# Shaping a minibinder against a Bacillaceae group-specific protein

The starting design is an 88-residue minibinder that lays two helices, and the loop joining them, against a group-specific protein from Bacillaceae. The target sequence may represent just one domain of that protein.

Target: MFDPTIYENVKVVLEGELYDRDLEGEISIINRKDLVDLASLSRMYEVQFNENPQVRVTIGLFADLANFSAEQLQIENSNPGCEINISFDVLISDTEECAKIEEDIRSIWGYRPSIQQKVSFVYNQEEELTSHIQLEFNRRINEDQISDLSELIEYAVQTSQLLDE

Starting design: NVAVLIDRIELLMFELLQLMEEVNYKFADAEEDDDDEEDQKAYQDTEAAVKAILKGQDVLNNSRDEKVFEEMIEELESHIAKLRKILQ

Structure prediction before any mutation:
Amino acid sequence: MFDPTIYENVKVVLEGELYDRDLEGEISIINRKDLVDLASLSRMYEVQFNENPQVRVTIGLFADLANFSAEQLQIENSNPGCEINISFDVLISDTEECAKIEEDIRSIWGYRPSIQQKVSFVYNQEEELTSHIQLEFNRRINEDQISDLSELIEYAVQTSQLLDE
Amino acid sequence: NVAVLIDRIELLMFELLQLMEEVNYKFADAEEDDDDEEDQKAYQDTEAAVKAILKGQDVLNNSRDEKVFEEMIEELESHIAKLRKILQ
């Protein structure tokens, strides 16, 4: 098959939808990464944005060599696609806030994604705790799910608004 | 030495992957089961290139032999040349 890869198609749509929202003033894009790991031939695309400075949102795409090769070789029943990941970075006062954060995320996302929180601080700055919240959907997306990207972005924005409160 | 050969293999595999994407783009409006000999050869060459990339990854993971690395480099360079000719 001589089509652009699923990863490239999803990346173009995701980038376009995020930049449209930035141009309209809904969000502010603050960082972007477009990476290749040469040792594994994997690819990662991340966009970081915020609506307010207290909560940072990262939406990422990932595809590895196994996915690319299965797509190019048209391997039967391989189900090629890319991974989508959504994360949030939030300042917290102590780890007891993590339970409320999970409850708030569940109120928007339900139980479909798994939620992991990694609480961290910088040595000698122990009063500045950060929760890095990772949502994992445990599935690959393909071109049939591209229409879902706008909804995912909208839920991510809603989440950042709730976590700001 | 081994580190130089590994680095060379990694860069060649990346270049070959990029060339495959360019070939896919160039032939994007071609039908897969058409009678065009050019399209059939391009498809065959991209398929062989993917297999060479997979072999290169296996070599990097499982070998420490410089002769094996040098043979892999020659193989990757051959596939790169084929795809570059298609893109001319």
């Amino acid at each position: 098959m001589f089509d652009p890869t699923i990863y490239e198609n999803v990346k173009v749509v995701l980038e376009g939808e995020l930049y449209d929202r930035d141009l309209e003033g809904e969000i502010s894009i603050i960082n972007r990464k477009d990476l290749v790991d040469l040792a594994s031939l994997s690819r990662m695309y991340e966009v970081q944005f915020n609506e307010n400075p207290q909560v940072r949102v990262t939406i990422g795409l990932f595809a590895d060599l196994a996915n690319f090769s299965a797509e190019q070789l048209q391997i039967e029943n391989s189900n090629p696609g890319c991974e989508i990941n959504i994360s949030f970075d939030v300042l917290i006062s102590d780890t007891e806030e993590c339970a409320k954060i999970e409850e708030d995320i569940r109120s928007i996302w339900g139980y479909r994604p798994s939620i992991q929180q990694k609480v961290s601080f910088v040595y000698n700055q122990e009063e500045e705790l950060t929760s890095h919240i990772q949502l994992e959907f445990n599935r690959r997306i393909n071109e049939d799910q591209i229409s879902d990207l706008s909804e995912l972005i909208e839920y991510a924005v809603q989440t950042s608004q709730l976590l700001d409160e | 030495n081994v580190a130089v050969l590994i680095d060379r293999i990694e860069l060649l595999m990346f270049e070959l992957l990029q060339l495959m994407e360019e070939v896919n783009y160039k032939f994007a409006d071609a039908e897969e089961d058409d009678d065009d000999e050019e399209d059939q050869k391009a498809y065959q060459d991209t398929e062989a290139a993917v297999k060479a990339i997979l072999k290169g990854q296996d070599v990097l993971n499982n070998s420490r032999d410089e002769k094996v690395f040098e043979e892999m480099i020659e193989e990757l360079e051959s596939h790169i040349a084929k795809l570059r000719k298609i893109l001319q």

On binder helix 1, M13, F14, L17 and M20 cover a hydrophobic patch formed by target V36, L38, L41 and F68, while binder E21 pairs with target R43. On helix 2, V50, I53 and L54 lie along target L65, S69, Q72 and L73. Nearer the loop, binder F27, A42 and Y43 gather around target F2.

All structures here, and all gains, losses and ties, are computed estimates rather than measurements. Each step mutates the binder, beginning from the best design so far.

## 1. D29G and I53L

Loop residue D29 has no lasting contact with the target, and I53 on helix 2 rests against target L65. What happens with D29G and I53L?

The variant is expected to be a much stronger binder, and both mutations are carried forward. G29 forms a backbone-to-backbone hydrogen bond with target F2, and L53 reaches target L41 as well as L65. Binder L17 also gains contact with target R43, and binder E21 hydrogen-bonds to target T5. Glycine's flexibility may bring the loop closer, and leucine's shape may suit the patch, but their contributions cannot be separated.

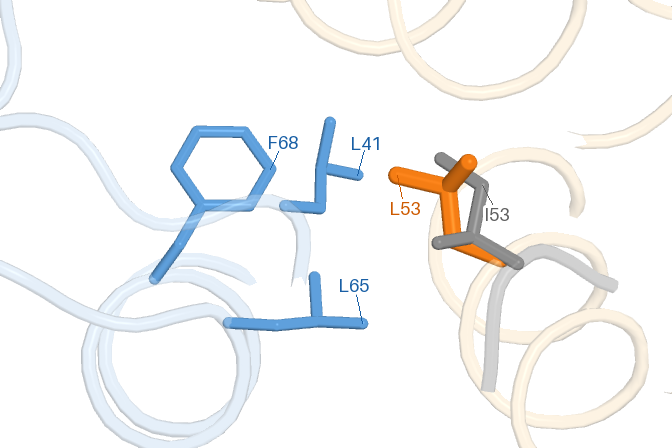
I53L, with the old side chain in gray, the new one in orange, and target L41, L65 and F68 in blue. These views use one predicted model apiece and draw its polar contacts as dashes; a bond that most other predictions lack is treated as absent in the text.

## 2. M13Y and T46I

M13 on helix 1 lies against target L41, while T46 on helix 2 only grazes target F2 and Q72. How does the design fare with M13Y and T46I?

It is far less likely to bind, by the model, and the pair is dropped. The binder cannot be placed reliably, so there are no contacts to explain why. One possibility is that a rigid ring fits poorly where flexible methionine sits.

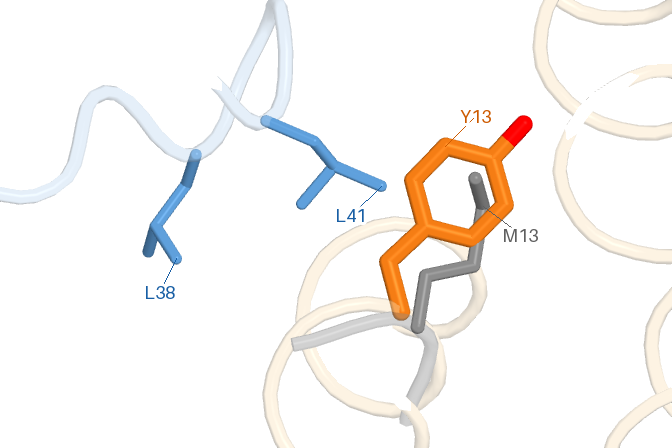
M13Y beside target L38 and L41.

## 3. D39I and A42M

On helix 2, D39 brushes target F2 and A42 sits against it. What do the more hydrophobic D39I and A42M do?

They give what is expected to be a stronger binder, now the best design so far. M42 keeps the contact with target F2, while I39 has no consistent partner. Binder Y43 gains hydrogen bonds to the backbone of target M1 and F2, and binder E31 meets target M1. Together, the mutations may help seat the target's N-terminus.

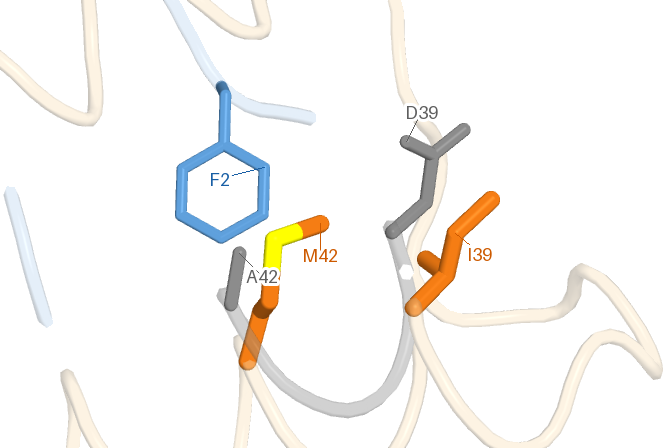
A42M and D39I with target F2.

## 4. E10Y and Q57L

E10 on helix 1 touches target L38. Q57 on helix 2 contacts target L65 and hydrogen-bonds to the backbone of target S40. What follows from E10Y and Q57L?

By the model, this variant is much less likely to bind, and it is set aside. No dependable bound arrangement emerges. Leucine cannot supply glutamine's side-chain hydrogen bond, which is a plausible cost, although the tyrosine could also be responsible.

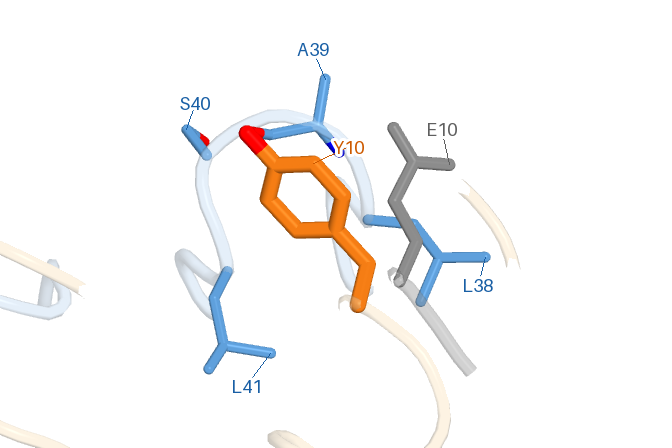
E10Y laid onto the earlier design's pose, with target L38, A39, S40 and L41.

## 5. Y43P and T46K

Binder Y43 lies against target M1 and F2 and bonds to their backbone, and binder T46 now rests on F2 too. How do Y43P and T46K affect the design?

A much weaker binder is expected, so neither is kept. P43 still touches both target residues but lacks the hydrogen bonds, while K46 bonds to the backbone of target M1. The loop's backbone bond to target F2 shifts from binder A30 to A28, and binder V23 loses F2. Proline may distort helix 2, though lysine's share is unknown.

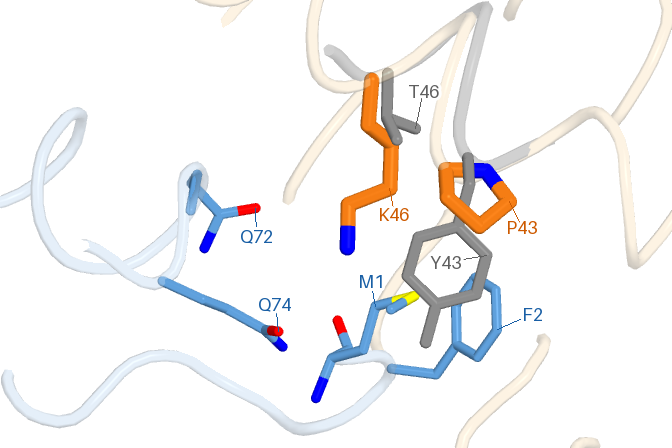
Y43P and T46K with target M1, F2, Q72 and Q74.

## 6. Y43W and V50H

Binder Y43 holds target M1 and F2, and V50 nestles among target S69, Q72 and L73. What if both grow, through Y43W and V50H?

The design becomes far less likely to bind, by the model, and the best design so far stands. Its placement is too uncertain to read contacts from. Histidine may be too large or polar for valine's site, and tryptophan may disturb the target's N-terminus.

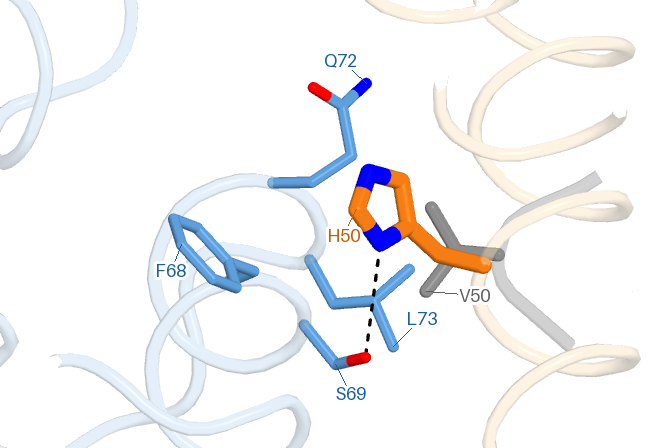
V50H among target F68, S69, Q72 and L73.

## 7. L17E and N24T

On helix 1, L17 contacts target L41, R43 and F68, while N24 touches target D3 and hydrogen-bonds to target Q72. What comes of L17E and N24T?

This is expected to be a far weaker binder and is discarded. E17 forms a salt bridge with target R43, and T24 touches target F2 and D3, but the bond to Q72 is gone. Binder E21 also loses target T5 and F68. The salt bridge may not repay the cost of putting a charge between hydrophobic residues, and the missing hydrogen bonds could add to that cost.

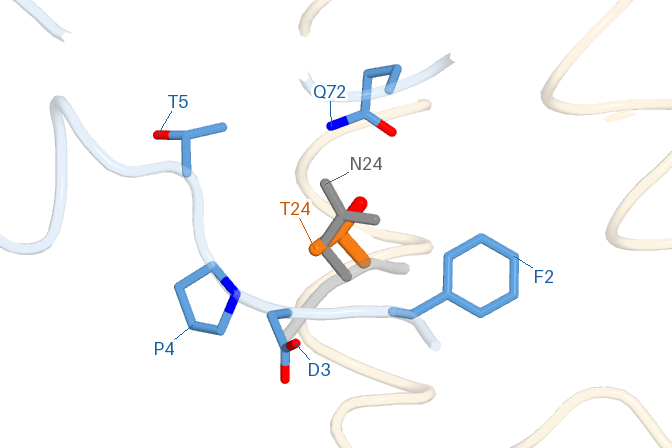
N24T with target F2, D3, P4, T5 and Q72.

## 8. E21D and A30S

Binder E21 pairs with target R43, hydrogen-bonds to T5 and touches F68, close to the target's like-charged E8. In the loop, A30 bonds backbone to backbone with target F2. What is the effect of E21D and A30S?

The variant is less likely to bind, by the model, and is not retained. S30 preserves the backbone bond. D21 keeps the salt bridge and stays near target E8, but loses T5 and F68. Aspartate, one carbon shorter, probably supplies the charge without the reach.

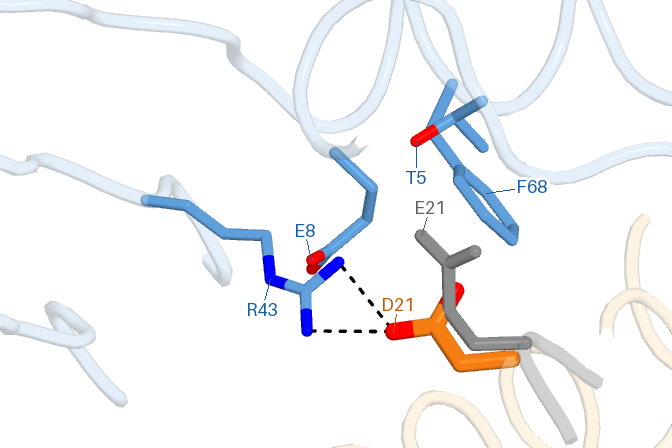
E21D with target T5, E8, R43 and F68.

## 9. L17T and A28F

Binder L17 spans target L41, R43 and F68, whereas loop residue A28 just skims target F2, D3 and P4. Where do L17T and A28F lead?

They lead to an expected weaker binder, so both are left behind. F28 settles against target D3 and P4, but T17 no longer reaches target R43. Binder E31 loses target M1, and binder Y43 loses its bond to target F2. Threonine may underfill its site, and the new ring may shift the loop.

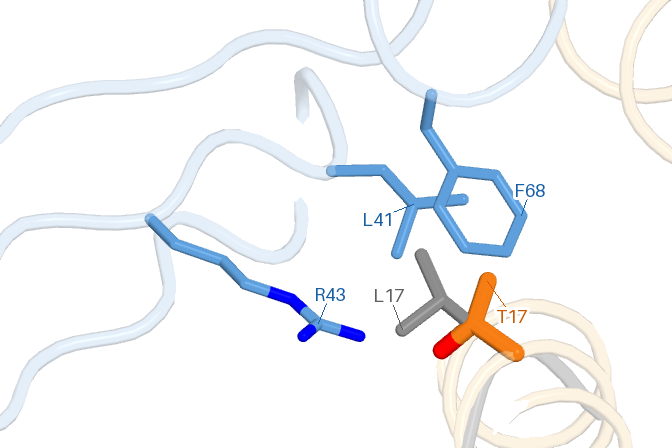
L17T with target L41, R43 and F68.

## 10. E10Y and N24D

Binder E10 rests on target L38, and N24 meets target D3 while bonding to Q72. How does a variant with E10Y and N24D compare?

It is much less likely to bind, by the model, and is dropped. Y10 touches target A39 instead of L38, and D24 retains asparagine's contacts. Elsewhere, binder L17 loses target L41 and R43. A negative charge beside target D3 is plausibly unfavorable, but E10Y also appears in step 4, so either mutation could be at fault.

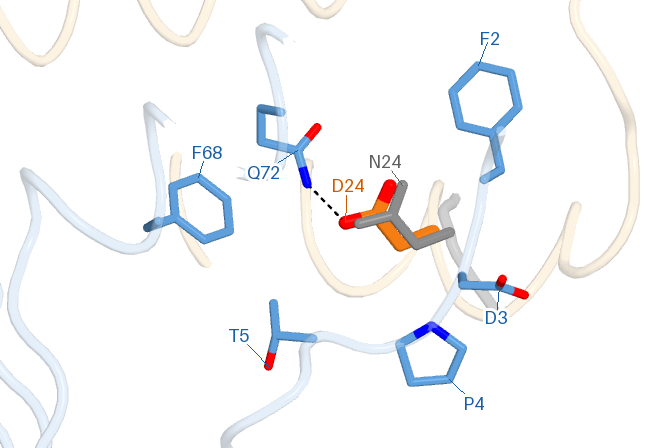
N24D with target F2, D3, P4, T5, F68 and Q72.

## 11. Y43H and E47V

On helix 2, Y43 touches and bonds to target M1 and F2, and E47 leans on target L73. What do Y43H and E47V bring?

By the model, the variant is about equally likely to bind, and the best design so far stays in place. H43 keeps only the packing against target F2, V47 hardly reaches target L73, and binder T46 loses F2. This suggests that tyrosine's hydrogen bonds are dispensable, unless E47V offsets their loss.

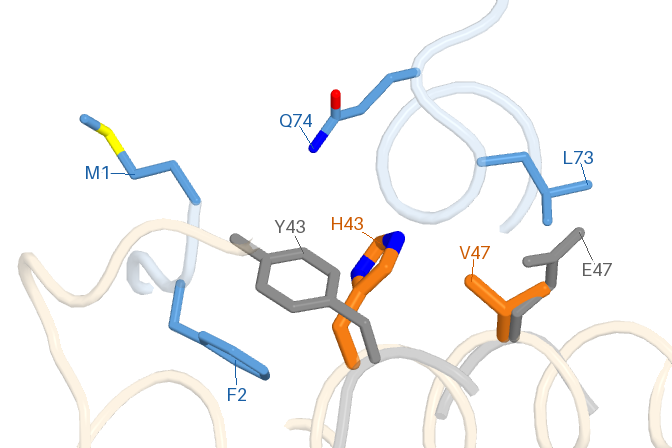
Y43H and E47V with target M1, F2, L73 and Q74.

## 12. A30H and V50I

Binder A30 bonds through its backbone to target F2, and V50 sits against target S69, Q72 and L73. What happens with A30H and V50I?

The result is expected to be a much weaker binder and is not kept. H30 retains the backbone bond and I50 adds target F68, yet binder L17 loses target R43 and binder E21 loses target T5. Extra bulk at either position may nudge helix 1 out of place, so a local gain in contact can mislead.

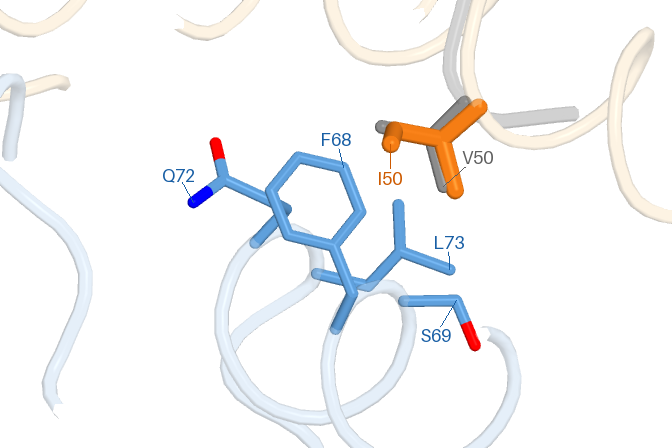
V50I among target F68, S69, Q72 and L73.

## 13. E21D and L54R

Binder E21 engages target T5, R43 and F68, while L54 on helix 2 covers target L65 and S69. How does E21D fare alongside L54R?

The pair makes the design far less likely to bind, by the model, and is discarded. D21 again loses target T5 and F68. R54 keeps leucine's partners and hydrogen-bonds to target S69, but binder L53 loses target L41. The drop exceeds that of step 8, hinting that arginine adds a penalty beside hydrophobic target L65.

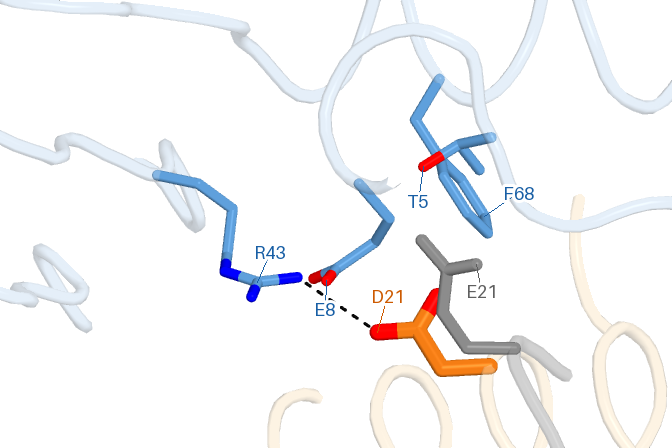
E21D beside target T5, E8, R43 and F68.

## 14. E10V and L54T

Binder E10 contacts target L38, and L54 contacts target L65 and S69. What if both become shorter and β-branched, with E10V and L54T?

A far weaker binder is expected, and neither mutation is adopted. V10 still touches target L38, while T54 hydrogen-bonds to target S69 but gives up L65. The contacts of binder L17 with target R43 and of binder E21 with target T5 also disappear. As in step 13, a bond to S69 seems a poor substitute for leucine's hydrophobic fit, though E10V may contribute.

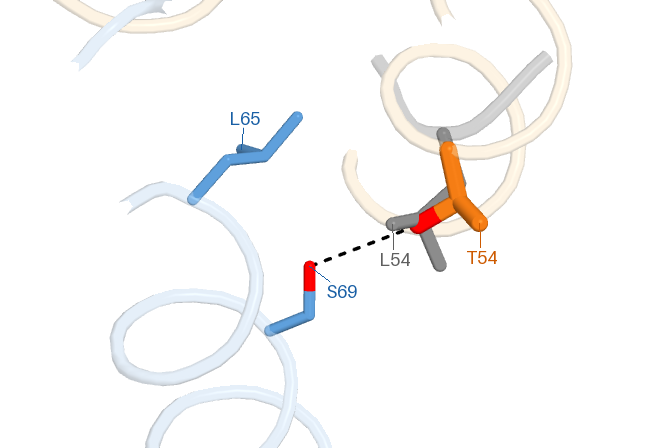
L54T with target L65 and S69.

## 15. M13Y and A28E

Binder M13 rests on target L41, and A28 lies at the fringe of target F2, D3 and P4. What results from M13Y and A28E?

The variant is much less likely to bind, by the model, and is set aside. Y13 touches target L41, but neighboring binder F14 no longer does. E28 meets target P4 and brings its charge close to target D3. Both crowding at L41 and repulsion from D3 are plausible causes.

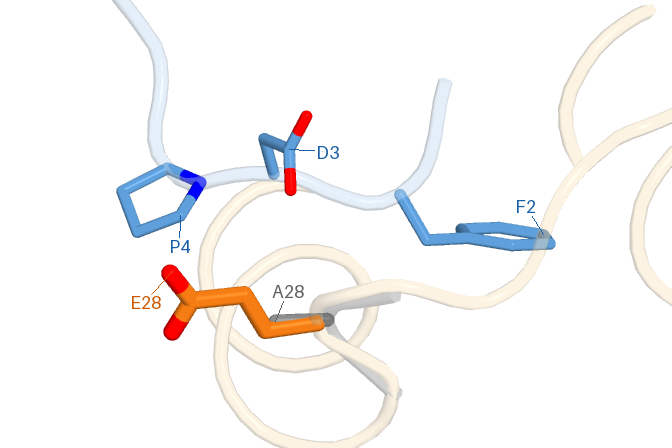
A28E with target F2, D3 and P4.

## 16. V50W and L54F

Binder V50 touches target S69, Q72 and L73, and L54, a helical turn away, touches target L65 and S69. How does the design respond to the aromatic mutations V50W and L54F?

It is expected to be a far weaker binder, so valine and leucine remain. No trustworthy complex is predicted. The large rings may hold helix 2 away from the target helix, but there are no contacts to confirm this.

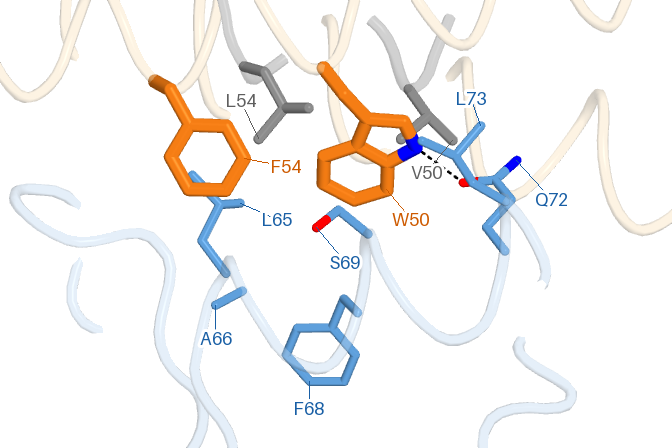
V50W and L54F with target L65, A66, F68, S69, Q72 and L73.

## 17. M13I and E31L

Binder M13 lies against target L41, and loop residue E31 against target M1. What do M13I and E31L do?

By the model, they leave the design much less likely to bind, and they are dropped. The binder's position is unresolved, so contacts offer no explanation. Given the tyrosine variants, position 13 may prefer a flexible, unbranched side chain, although E31L cannot be ruled out.

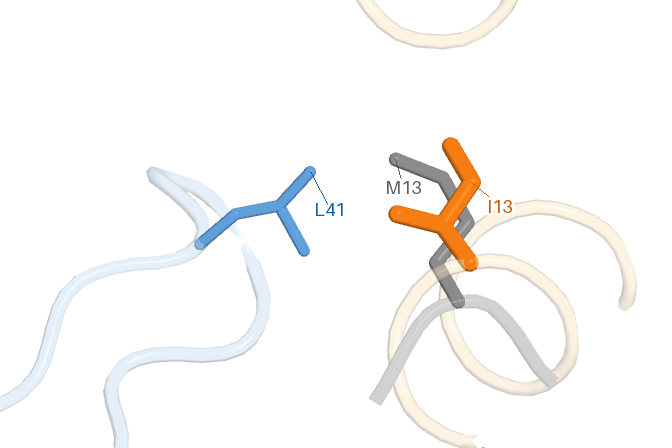
M13I beside target L41.

## What this target wants from a binder

The best design overall comes from step 3 and carries D29G, D39I, A42M and I53L. It is expected to be a much stronger binder than the starting design, and its interface is predicted with confidence.

Final design: NVAVLIDRIELLMFELLQLMEEVNYKFAGAEEDDDDEEIQKMYQDTEAAVKALLKGQDVLNNSRDEKVFEEMIEELESHIAKLRKILQ

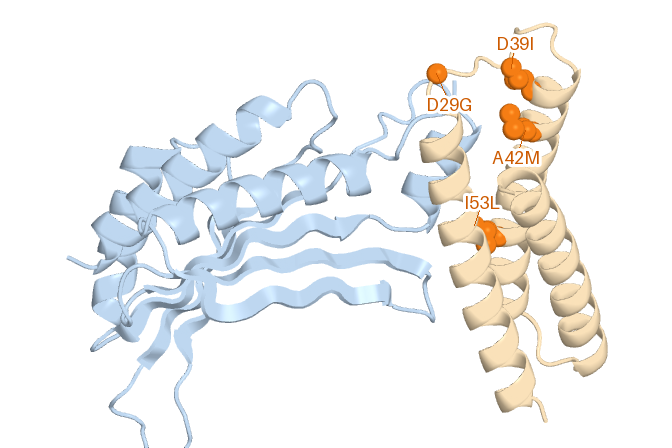
The whole final complex, with the target in pale blue, the binder in pale orange and the side chains that differ from the start as orange spheres.

Because the mutations come in pairs, preferences at single positions are inferences. The predictions favor a closely fitted hydrophobic face: binder M13, F14, L17 and M20 over target V36, L38, L41 and F68, with a small valine at binder position 50 and leucines at 53 and 54 along the target helix.

Around that face, they favor polar side chains of suitable reach: binder E21 for target T5 and R43, neutral N24 for target Q72, and Q57 for the backbone of target S40. Variants that replace binder E10, beside target L38, all fare poorly. At the target's N-terminus, the favored design offers backbone hydrogen bonds from G29 and A30 and surrounds target F2 with V23, F27, M42, Y43 and T46. Histidine appears tolerable at binder position 43, at least alongside E47V.

The predictions argue against extra bulk at binder position 50, rings or branching at 13, polar or charged replacements at 17 and 54, a ring at 54, a shorter acid at 21, proline within helix 2, and negative charge at 24 or 28 near target D3.